# Reading a nanobody interface through its side chains

The target is an AAA domain-containing protein from Cytophagales.

Target sequence: MYDEAQELPLVWNKLLDYVQTSMGKRPDVQGMLFLVGVQELGRGNQFFSKEEKQDLMHIAICKVLSFSGYYELEFVDQDGWPHWKNIKKLPFLNILSQETLLKMHIIEYFRQEVLGDDFEQEIGYYPNEL

Starting nanobody, numbered sequentially along the chain: QVQLVESGGALVQPGGSLRLSCAASGFTLSLVNVRWYRQAPGKEREWVAGMLRIAGFTSYEDSVKGRFTISRDDARNTVYLQMNSLKPEDTAVYYCNVMKSPDYWGQGTQVTVSS

Modelled complex:
Amino acid sequence: MYDEAQELPLVWNKLLDYVQTSMGKRPDVQGMLFLVGVQELGRGNQFFSKEEKQDLMHIAICKVLSFSGYYELEFVDQDGWPHWKNIKKLPFLNILSQETLLKMHIIEYFRQEVLGDDFEQEIGYYPNEL
Amino acid sequence: QVQLVESGGALVQPGGSLRLSCAASGFTLSLVNVRWYRQAPGKEREWVAGMLRIAGFTSYEDSVKGRFTISRDDARNTVYLQMNSLKPEDTAVYYCNVMKSPDYWGQGTQVTVSS
């Protein structure tokens, strides 16, 4: 778990660098959630409508926040779309704190679901010289 | 020992097609970001296309969008670049790259588009 004030901005930028150098464009938070959503849907590379992109954003937010127990997967429908249930009250947060919460959980998604134990090494983040 | 070996480069007429291959050994391609770069004589090496480990998501440099397609065959541990509607400005040495620390590079394959 990364310190919100000192470590999080550094790790976040290293993660964006990791994506940017292979995508050719630097993603924002919405772009990172889109990648998470596409992976969770499991359909691979395809065209998505505006409505489908909104749905992908929603399932991505639910998935990443499920790491802290805010959402629980209820079922996956016939078309492969996951349906999430809110099971824990989200805190009242201003816009900046909401963004910080998402960044922390997107980082956790990449660590747990994408890069594994080598996460920091793969993104080139060296947390401290202990 | 990690290796990347590109193949498939050739002389081709404008409007033609070519498929490049990048065979990997010593690691699993589906577990890494894979990229194609190219370098024309006297120019800097430029990013052409990439495939992210996450979602298998592909993206392309603007000048090749709609003409080039990156794909992967996990059984052969090989990534491909399908190049259609080739133009003289696509002439370059094409390099396969795997994002690691440090990056792994192939030695390149020459593509020449000329009448």
């Amino acid at each position: 778990m990364y310190d919100e004030a000192q470590e999080l901005p550094l790790v976040w930028n290293k993660l964006l660098d990791y994506v940017q150098t292979s995508m050719g464009k630097r993603p924002d938070v919405q772009g990172m959630l889109f990648l998470v959503g596409v992976q969770e849907l499991g359909r691979g590379n395809q065209f998505f409508s505006k409505e489908e992109k909104q749905d992908l954003m929603h399932i991505a937010i639910c998935k990443v926040l499920s790491f802290s127990g805010y959402y629980e997967l209820e079922f996956v429908d016939q078309d492969g779309w996951p349906h999430w249930k809110n099971i824990k009250k989200l805190p009242f947060l201003n816009i900046l704190s909401q963004e910080t919460l998402l960044k922390m959980h997107i980082i956790e998604y990449f660590r747990q679901e994408v890069l594994g134990d080598d996460f920091e090494q793969e993104i080139g983040y060296y947390p401290n010289e202990l | 020992q990690v290796q990347l070996v590109e193949s498939g480069g050739a002389l081709v007429q404008p409007g033609g097609s070519l498929r490049l291959s990048c065979a990997a050994s010593g690691f699993t391609l589906s577990l890494v970001n894979v990229r194609w770069y190219r370098q024309a004589p006297g120019k800097e090496r430029e990013w052409v296309a990439g495939m992210l480990r996450i979602a298998g998501f592909t993206s392309y440099e603007d000048s090749v969008k709609g003409r080039f397609t990156i794909s992967r065959d996990d059984a052969r541990n090989t990534v491909y670049l399908q190049m259609n509607s080739l133009k003289p400005e696509d002439t370059a040495v094409y390099y396969c790259n795997v994002m690691k620390s440090p990056d792994y590079w192939g030695q390149g394959t020459q593509v020449t588009v000329s009448s």

All structures here are modeled rather than measured, so read every effect on binding as a prediction.

## CDR1 and its neighbors at the interface

The first design combines R35→H in CDR1 with M99→P in CDR3. Binder R35 hydrogen-bonds to target T21 and rests against S22, while binder M99 lies against target Y18. Predicted binding is far weaker than in the parent, meaning the best design so far, so both replacements are dropped. The variant has no reliable bound position, and either replacement could be responsible.

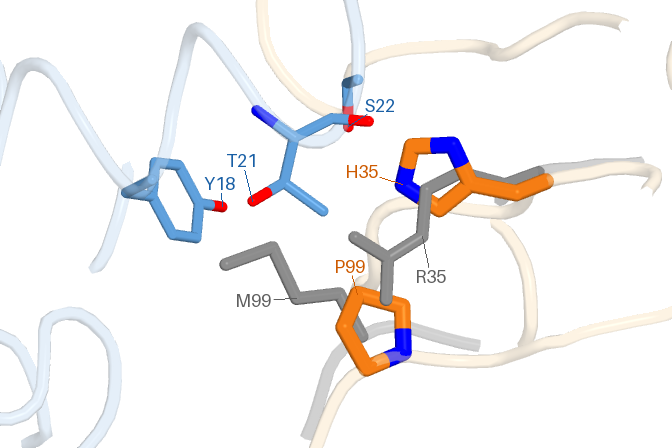
R35→H and M99→P, with old side chains in gray, new ones in orange, and target Y18, T21 and S22 in blue. Only one of the repeated predictions is pictured each time, with dashes for its possible hydrogen bonds; the text counts only contacts that most of the models share.

Next come F57→I and T58→F in CDR2. Binder F57 nestles against target M23, F34 and L35, and binder T58 hydrogen-bonds to target N45. Modeled binding deteriorates. The new F58 leans on target N45 without that bond, and I57 only grazes target L35, V38 and N45. Binder I54 also loses target V36, and binder S59 its hydrogen bond to target M23. Losing the ring at 57 plausibly contributes.

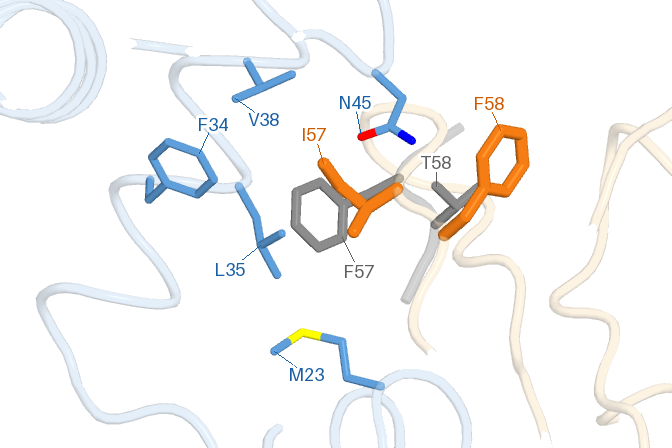
F57→I and T58→F beside target M23, F34, L35, V38 and N45.

R35→Y changes the arginine facing target T21 and S22, while R53→G removes a side chain that touches target V114 and L115 and hydrogen-bonds to the V114 backbone. Here the pair sharply lowers predicted binding. No dependable placement emerges, perhaps because two separate attachment points change at once.

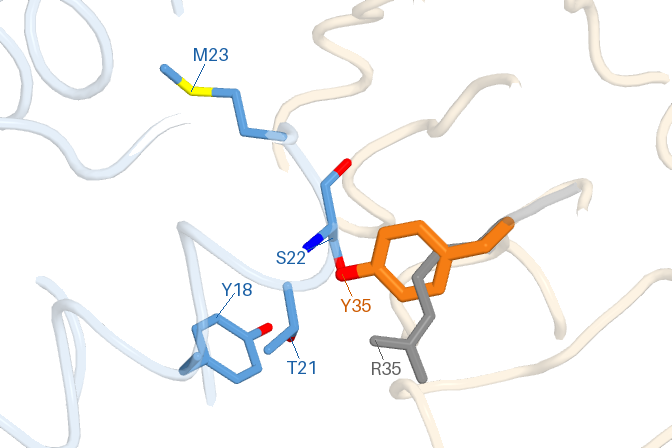
R35→Y overlaid on the parent's pose, near target Y18, T21, S22 and M23.

## CDR2 and the surrounding loops

S59→T alters a serine that touches target M23 and hydrogen-bonds to its backbone. Computed binding is far down against the parent. The variant's contacts are uncertain, but threonine keeps the hydroxyl, so its extra methyl group, branching close to the backbone, may be hard to accommodate.

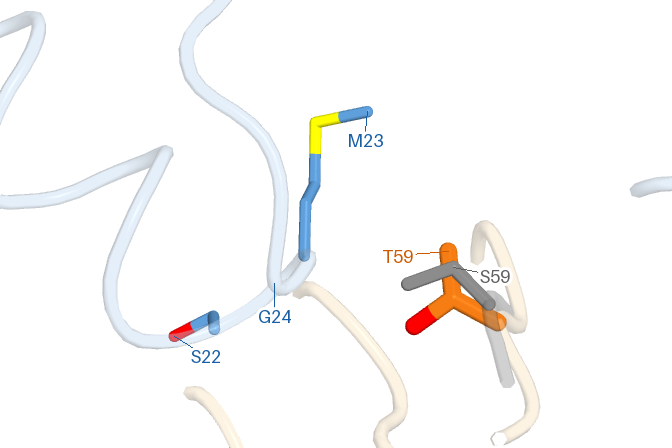
S59→T beside target S22, M23 and G24.

R35→N again replaces the partner of target T21, now alongside A55→Y. Binder A55 sits against target V38 and Q39, and its backbone hydrogen-bonds to Q39. The predicted verdict is strongly detrimental. The model cannot place this binder with confidence. Tyrosine may be too bulky, asparagine too short, or both.

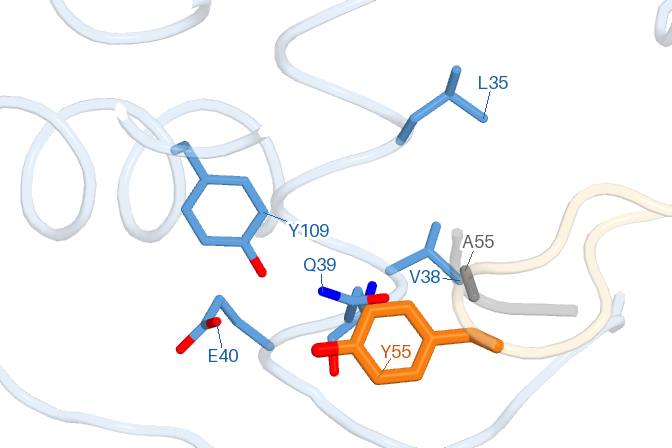
A55→Y overlaid on the parent's pose, near target L35, V38, Q39 and Y109.

A55→V and F57→H change the alanine beside target V38 and Q39 and the ring against target M23, F34 and L35. In this variant, association is predicted to be much weaker than in the parent. No trustworthy arrangement results, though crowding at 55 and a more polar ring on a greasy patch are both plausible costs.

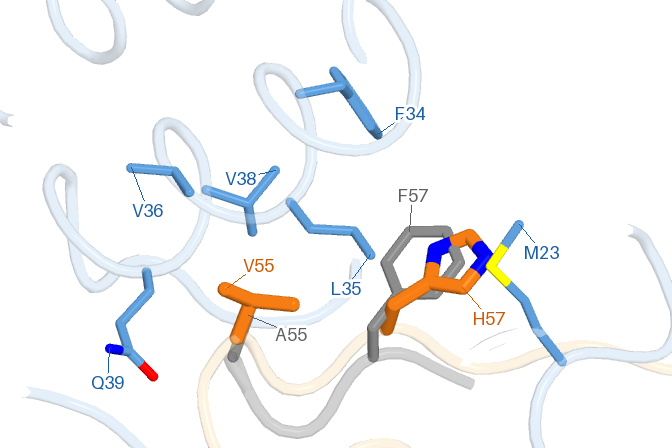
A55→V and F57→H overlaid on the parent's pose, near target M23, F34, L35, V38 and Q39.

R35→I, at the contact with target T21 and S22, comes with I54→L. Binder I54 fits among target L35, V36, Q39, F110 and V114, a mostly hydrophobic group. Expected binding deteriorates, and the bound geometry is unresolved. Isoleucine cannot make arginine's side-chain hydrogen bond, and leucine's different branching may fit less well.

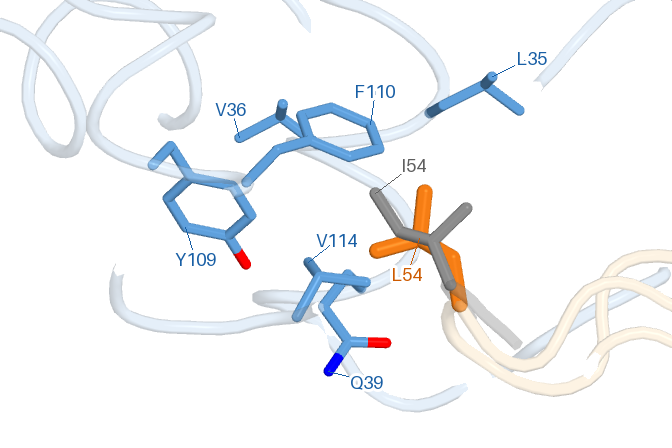
I54→L among target L35, V36, Q39, F110 and V114.

A55→G removes the methyl touching target V38 and Q39, while M99→P replaces the methionine on target Y18. Together they greatly lower predicted binding, leaving no credible pose. Both designs containing P99 fare badly, so proline may distort CDR3, although neither tests it alone.

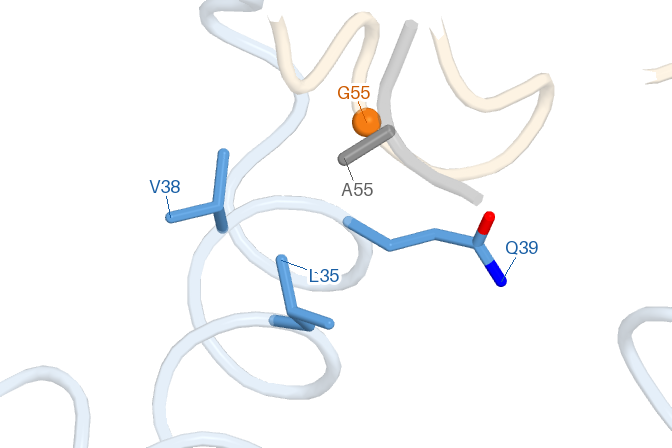
A55→G overlaid on the parent's pose, near target L35, V38 and Q39.

I54→V trims a carbon from the side chain lodged among target L35, V36, Q39, F110 and V114. Modeled binding is down relative to the parent. Valine keeps those neighbors except V36, and binder S101 loses its hydrogen bond to the target Q121 backbone. Isoleucine probably fills this space more completely.

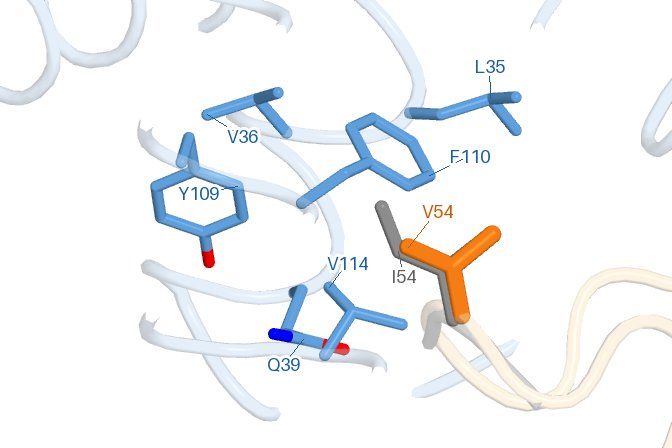
I54→V among target L35, V36, Q39, F110 and V114.

A55→V now appears alone, enlarging the residue against target V38 and Q39. The computed effect is severely detrimental. No new contacts can be trusted, but valine is enough to cause a large loss without H57, which suggests little spare room at 55.

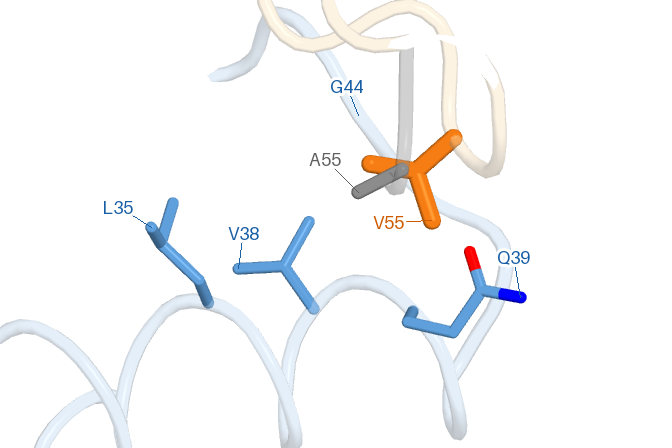
A55→V beside target L35, V38, Q39 and G44.

G50→L adds a side chain where glycine only brushes target S22, and F57→H changes the ring on target M23, F34 and L35. The predicted interaction is far weaker than the parent's, with no settled placement. Leucine may crowd the interface, or histidine may suit the nonpolar patch poorly. The starting nanobody remains the parent.

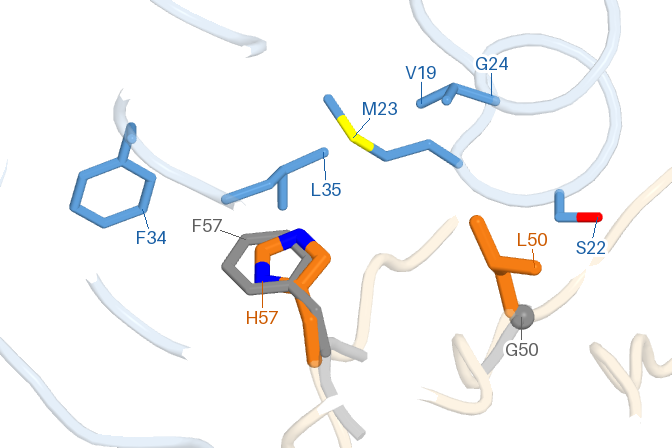
G50→L and F57→H overlaid on the parent's pose, near target S22, M23, F34 and L35.

## Polar contacts of CDR2 and CDR3

S59→N and S101→G replace serines that hydrogen-bond to the target backbone, at M23 and Q121 respectively. Predicted binding improves, and this design becomes the parent. N59 preserves both the bond and the packing with target M23, whereas G101 has no stable partner. In this model, binder L52 also loses target S22, and binder M99 loses target Y18.

These contacts do not explain the gain, and neither replacement can claim it alone. Asparagine branches farther from the backbone than threonine, which may be why position 59 accommodates it.

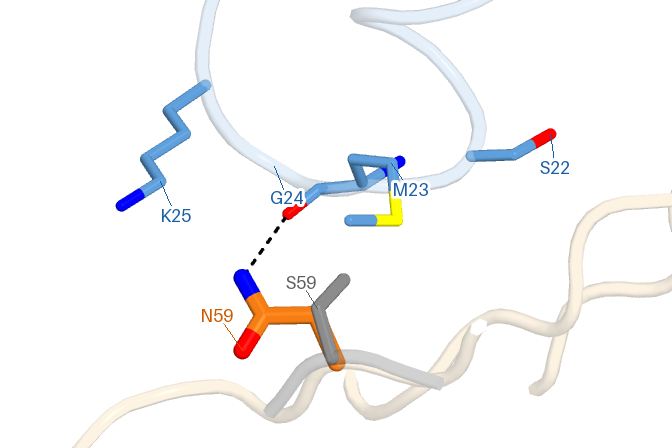
S59→N beside target S22, M23, G24 and K25.

T58→N changes a residue whose backbone hydrogen-bonds to target N45. Here the replacement lowers computed binding, so threonine stays. N58 makes the same bond, leaving the loss unexplained by contacts. Threonine might better support the local backbone shape.

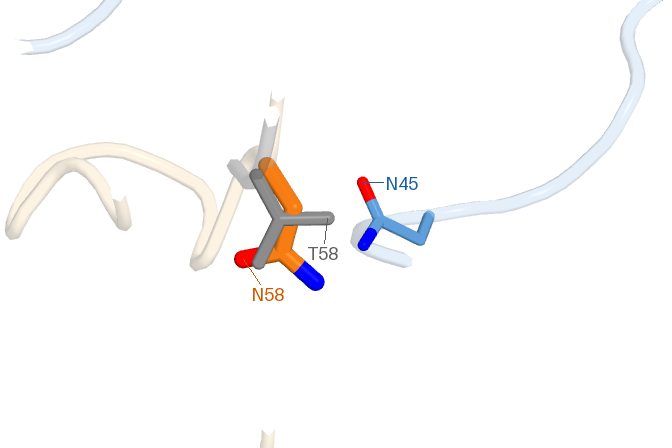
T58→N beside target N45.

M99→K replaces a methionine that now only skims target E122. Predicted binding is up against the parent, and K99 is carried forward. Lysine also makes just glancing contact with E122. No salt bridge appears, but longer-range attraction to that acidic side chain could help.

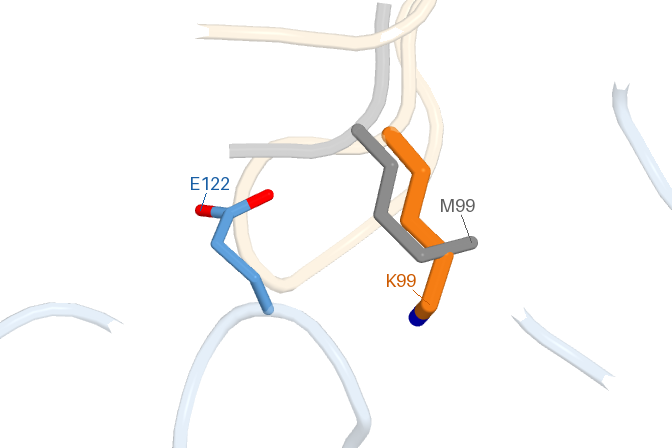
M99→K beside target E122.

## CDR2 against the target's hydrophobic face

A55→G removes the methyl against target V38 and Q39, while F57→Y adds a hydroxyl to the ring now touching target M23, F34, L35 and N45. The modeled verdict is beneficial, and both replacements join the parent. G55 retains the backbone bond to target Q39, Y57 keeps the ring's neighbors, and binder R53 gains a salt bridge to target D118.

A small adjustment of the loop could explain this, though the two replacements' effects cannot be separated. Glycine's presence here also strengthens the suspicion that proline harmed the earlier A55→G design.

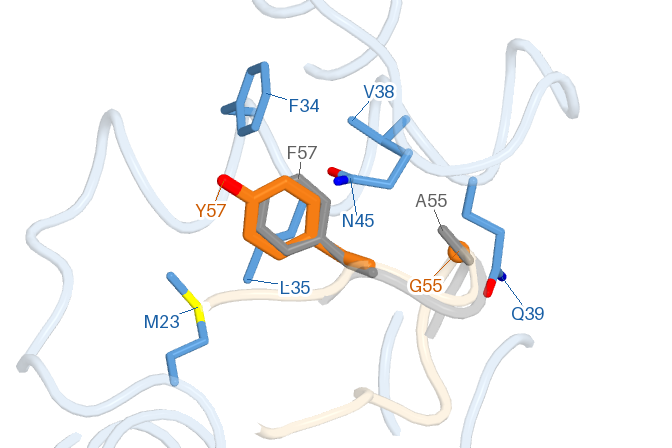
A55→G and F57→Y beside target M23, F34, L35, V38, Q39 and N45.

L52→F enlarges a residue that, in this parent, touches target V19, S22 and L35. With it, I54→A shortens the side chain reaching target L35, V36, Q39, F110 and V114. This variant is expected to bind far more weakly than the parent, and is dropped. Its bound position is uncertain, but it may overfill one space while emptying another.

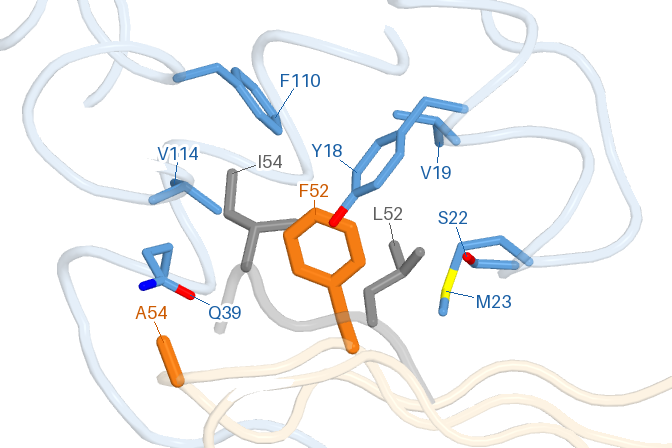
L52→F and I54→A overlaid on the parent's pose, near target V19, S22, Q39, F110 and V114.

## The whole interface

The best design carries A55→G, F57→Y, S59→N, M99→K and S101→G. Its interface is confidently modeled, and its predicted binding is far better than the starting nanobody's.

Final sequence: QVQLVESGGALVQPGGSLRLSCAASGFTLSLVNVRWYRQAPGKEREWVAGMLRIGGYTNYEDSVKGRFTISRDDARNTVYLQMNSLKPEDTAVYYCNVKKGPDYWGQGTQVTVSS

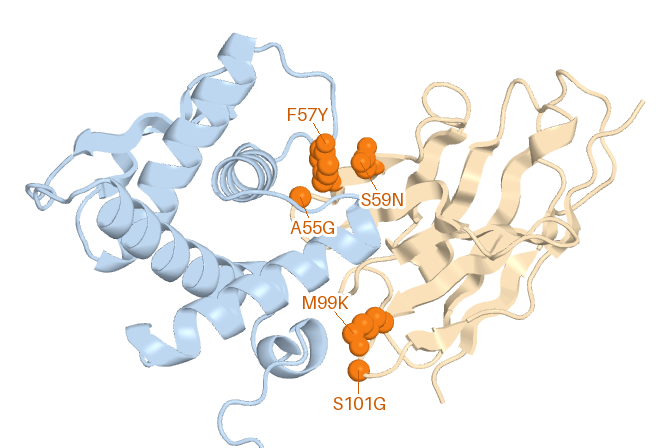
The final complex, with the target pale blue, the binder pale orange, and side chains that differ from the start as orange spheres.

The predictions favor a closely fitted CDR2 on the target's nonpolar helical surface: leucine at binder position 52, isoleucine at 54, and phenylalanine or tyrosine at 57. Position 55 does best small, as alanine or glycine, with its backbone bonded to target Q39.

Around that center, the favored design keeps polar partners. Binder N33 bonds to target Y18 and S22, binder R35 to target T21 and S22, and binder R53 to target V114 and D118. Binder T58 meets target N45, and binder N59 the backbone of target M23, while framework W47 covers target S22 to G24. Lysine is preferred to methionine at binder position 99. The evidence is thinner for N33 and W47, which are never varied, and for L52 and the two arginines, which never change alone.

The predictions argue against valine at binder positions 54 or 55, asparagine at 58 and threonine at 59. Paired replacements add more tentative warnings against losing either arginine, adding bulk at 50 or 52, placing histidine or isoleucine at 57, and introducing proline at 99.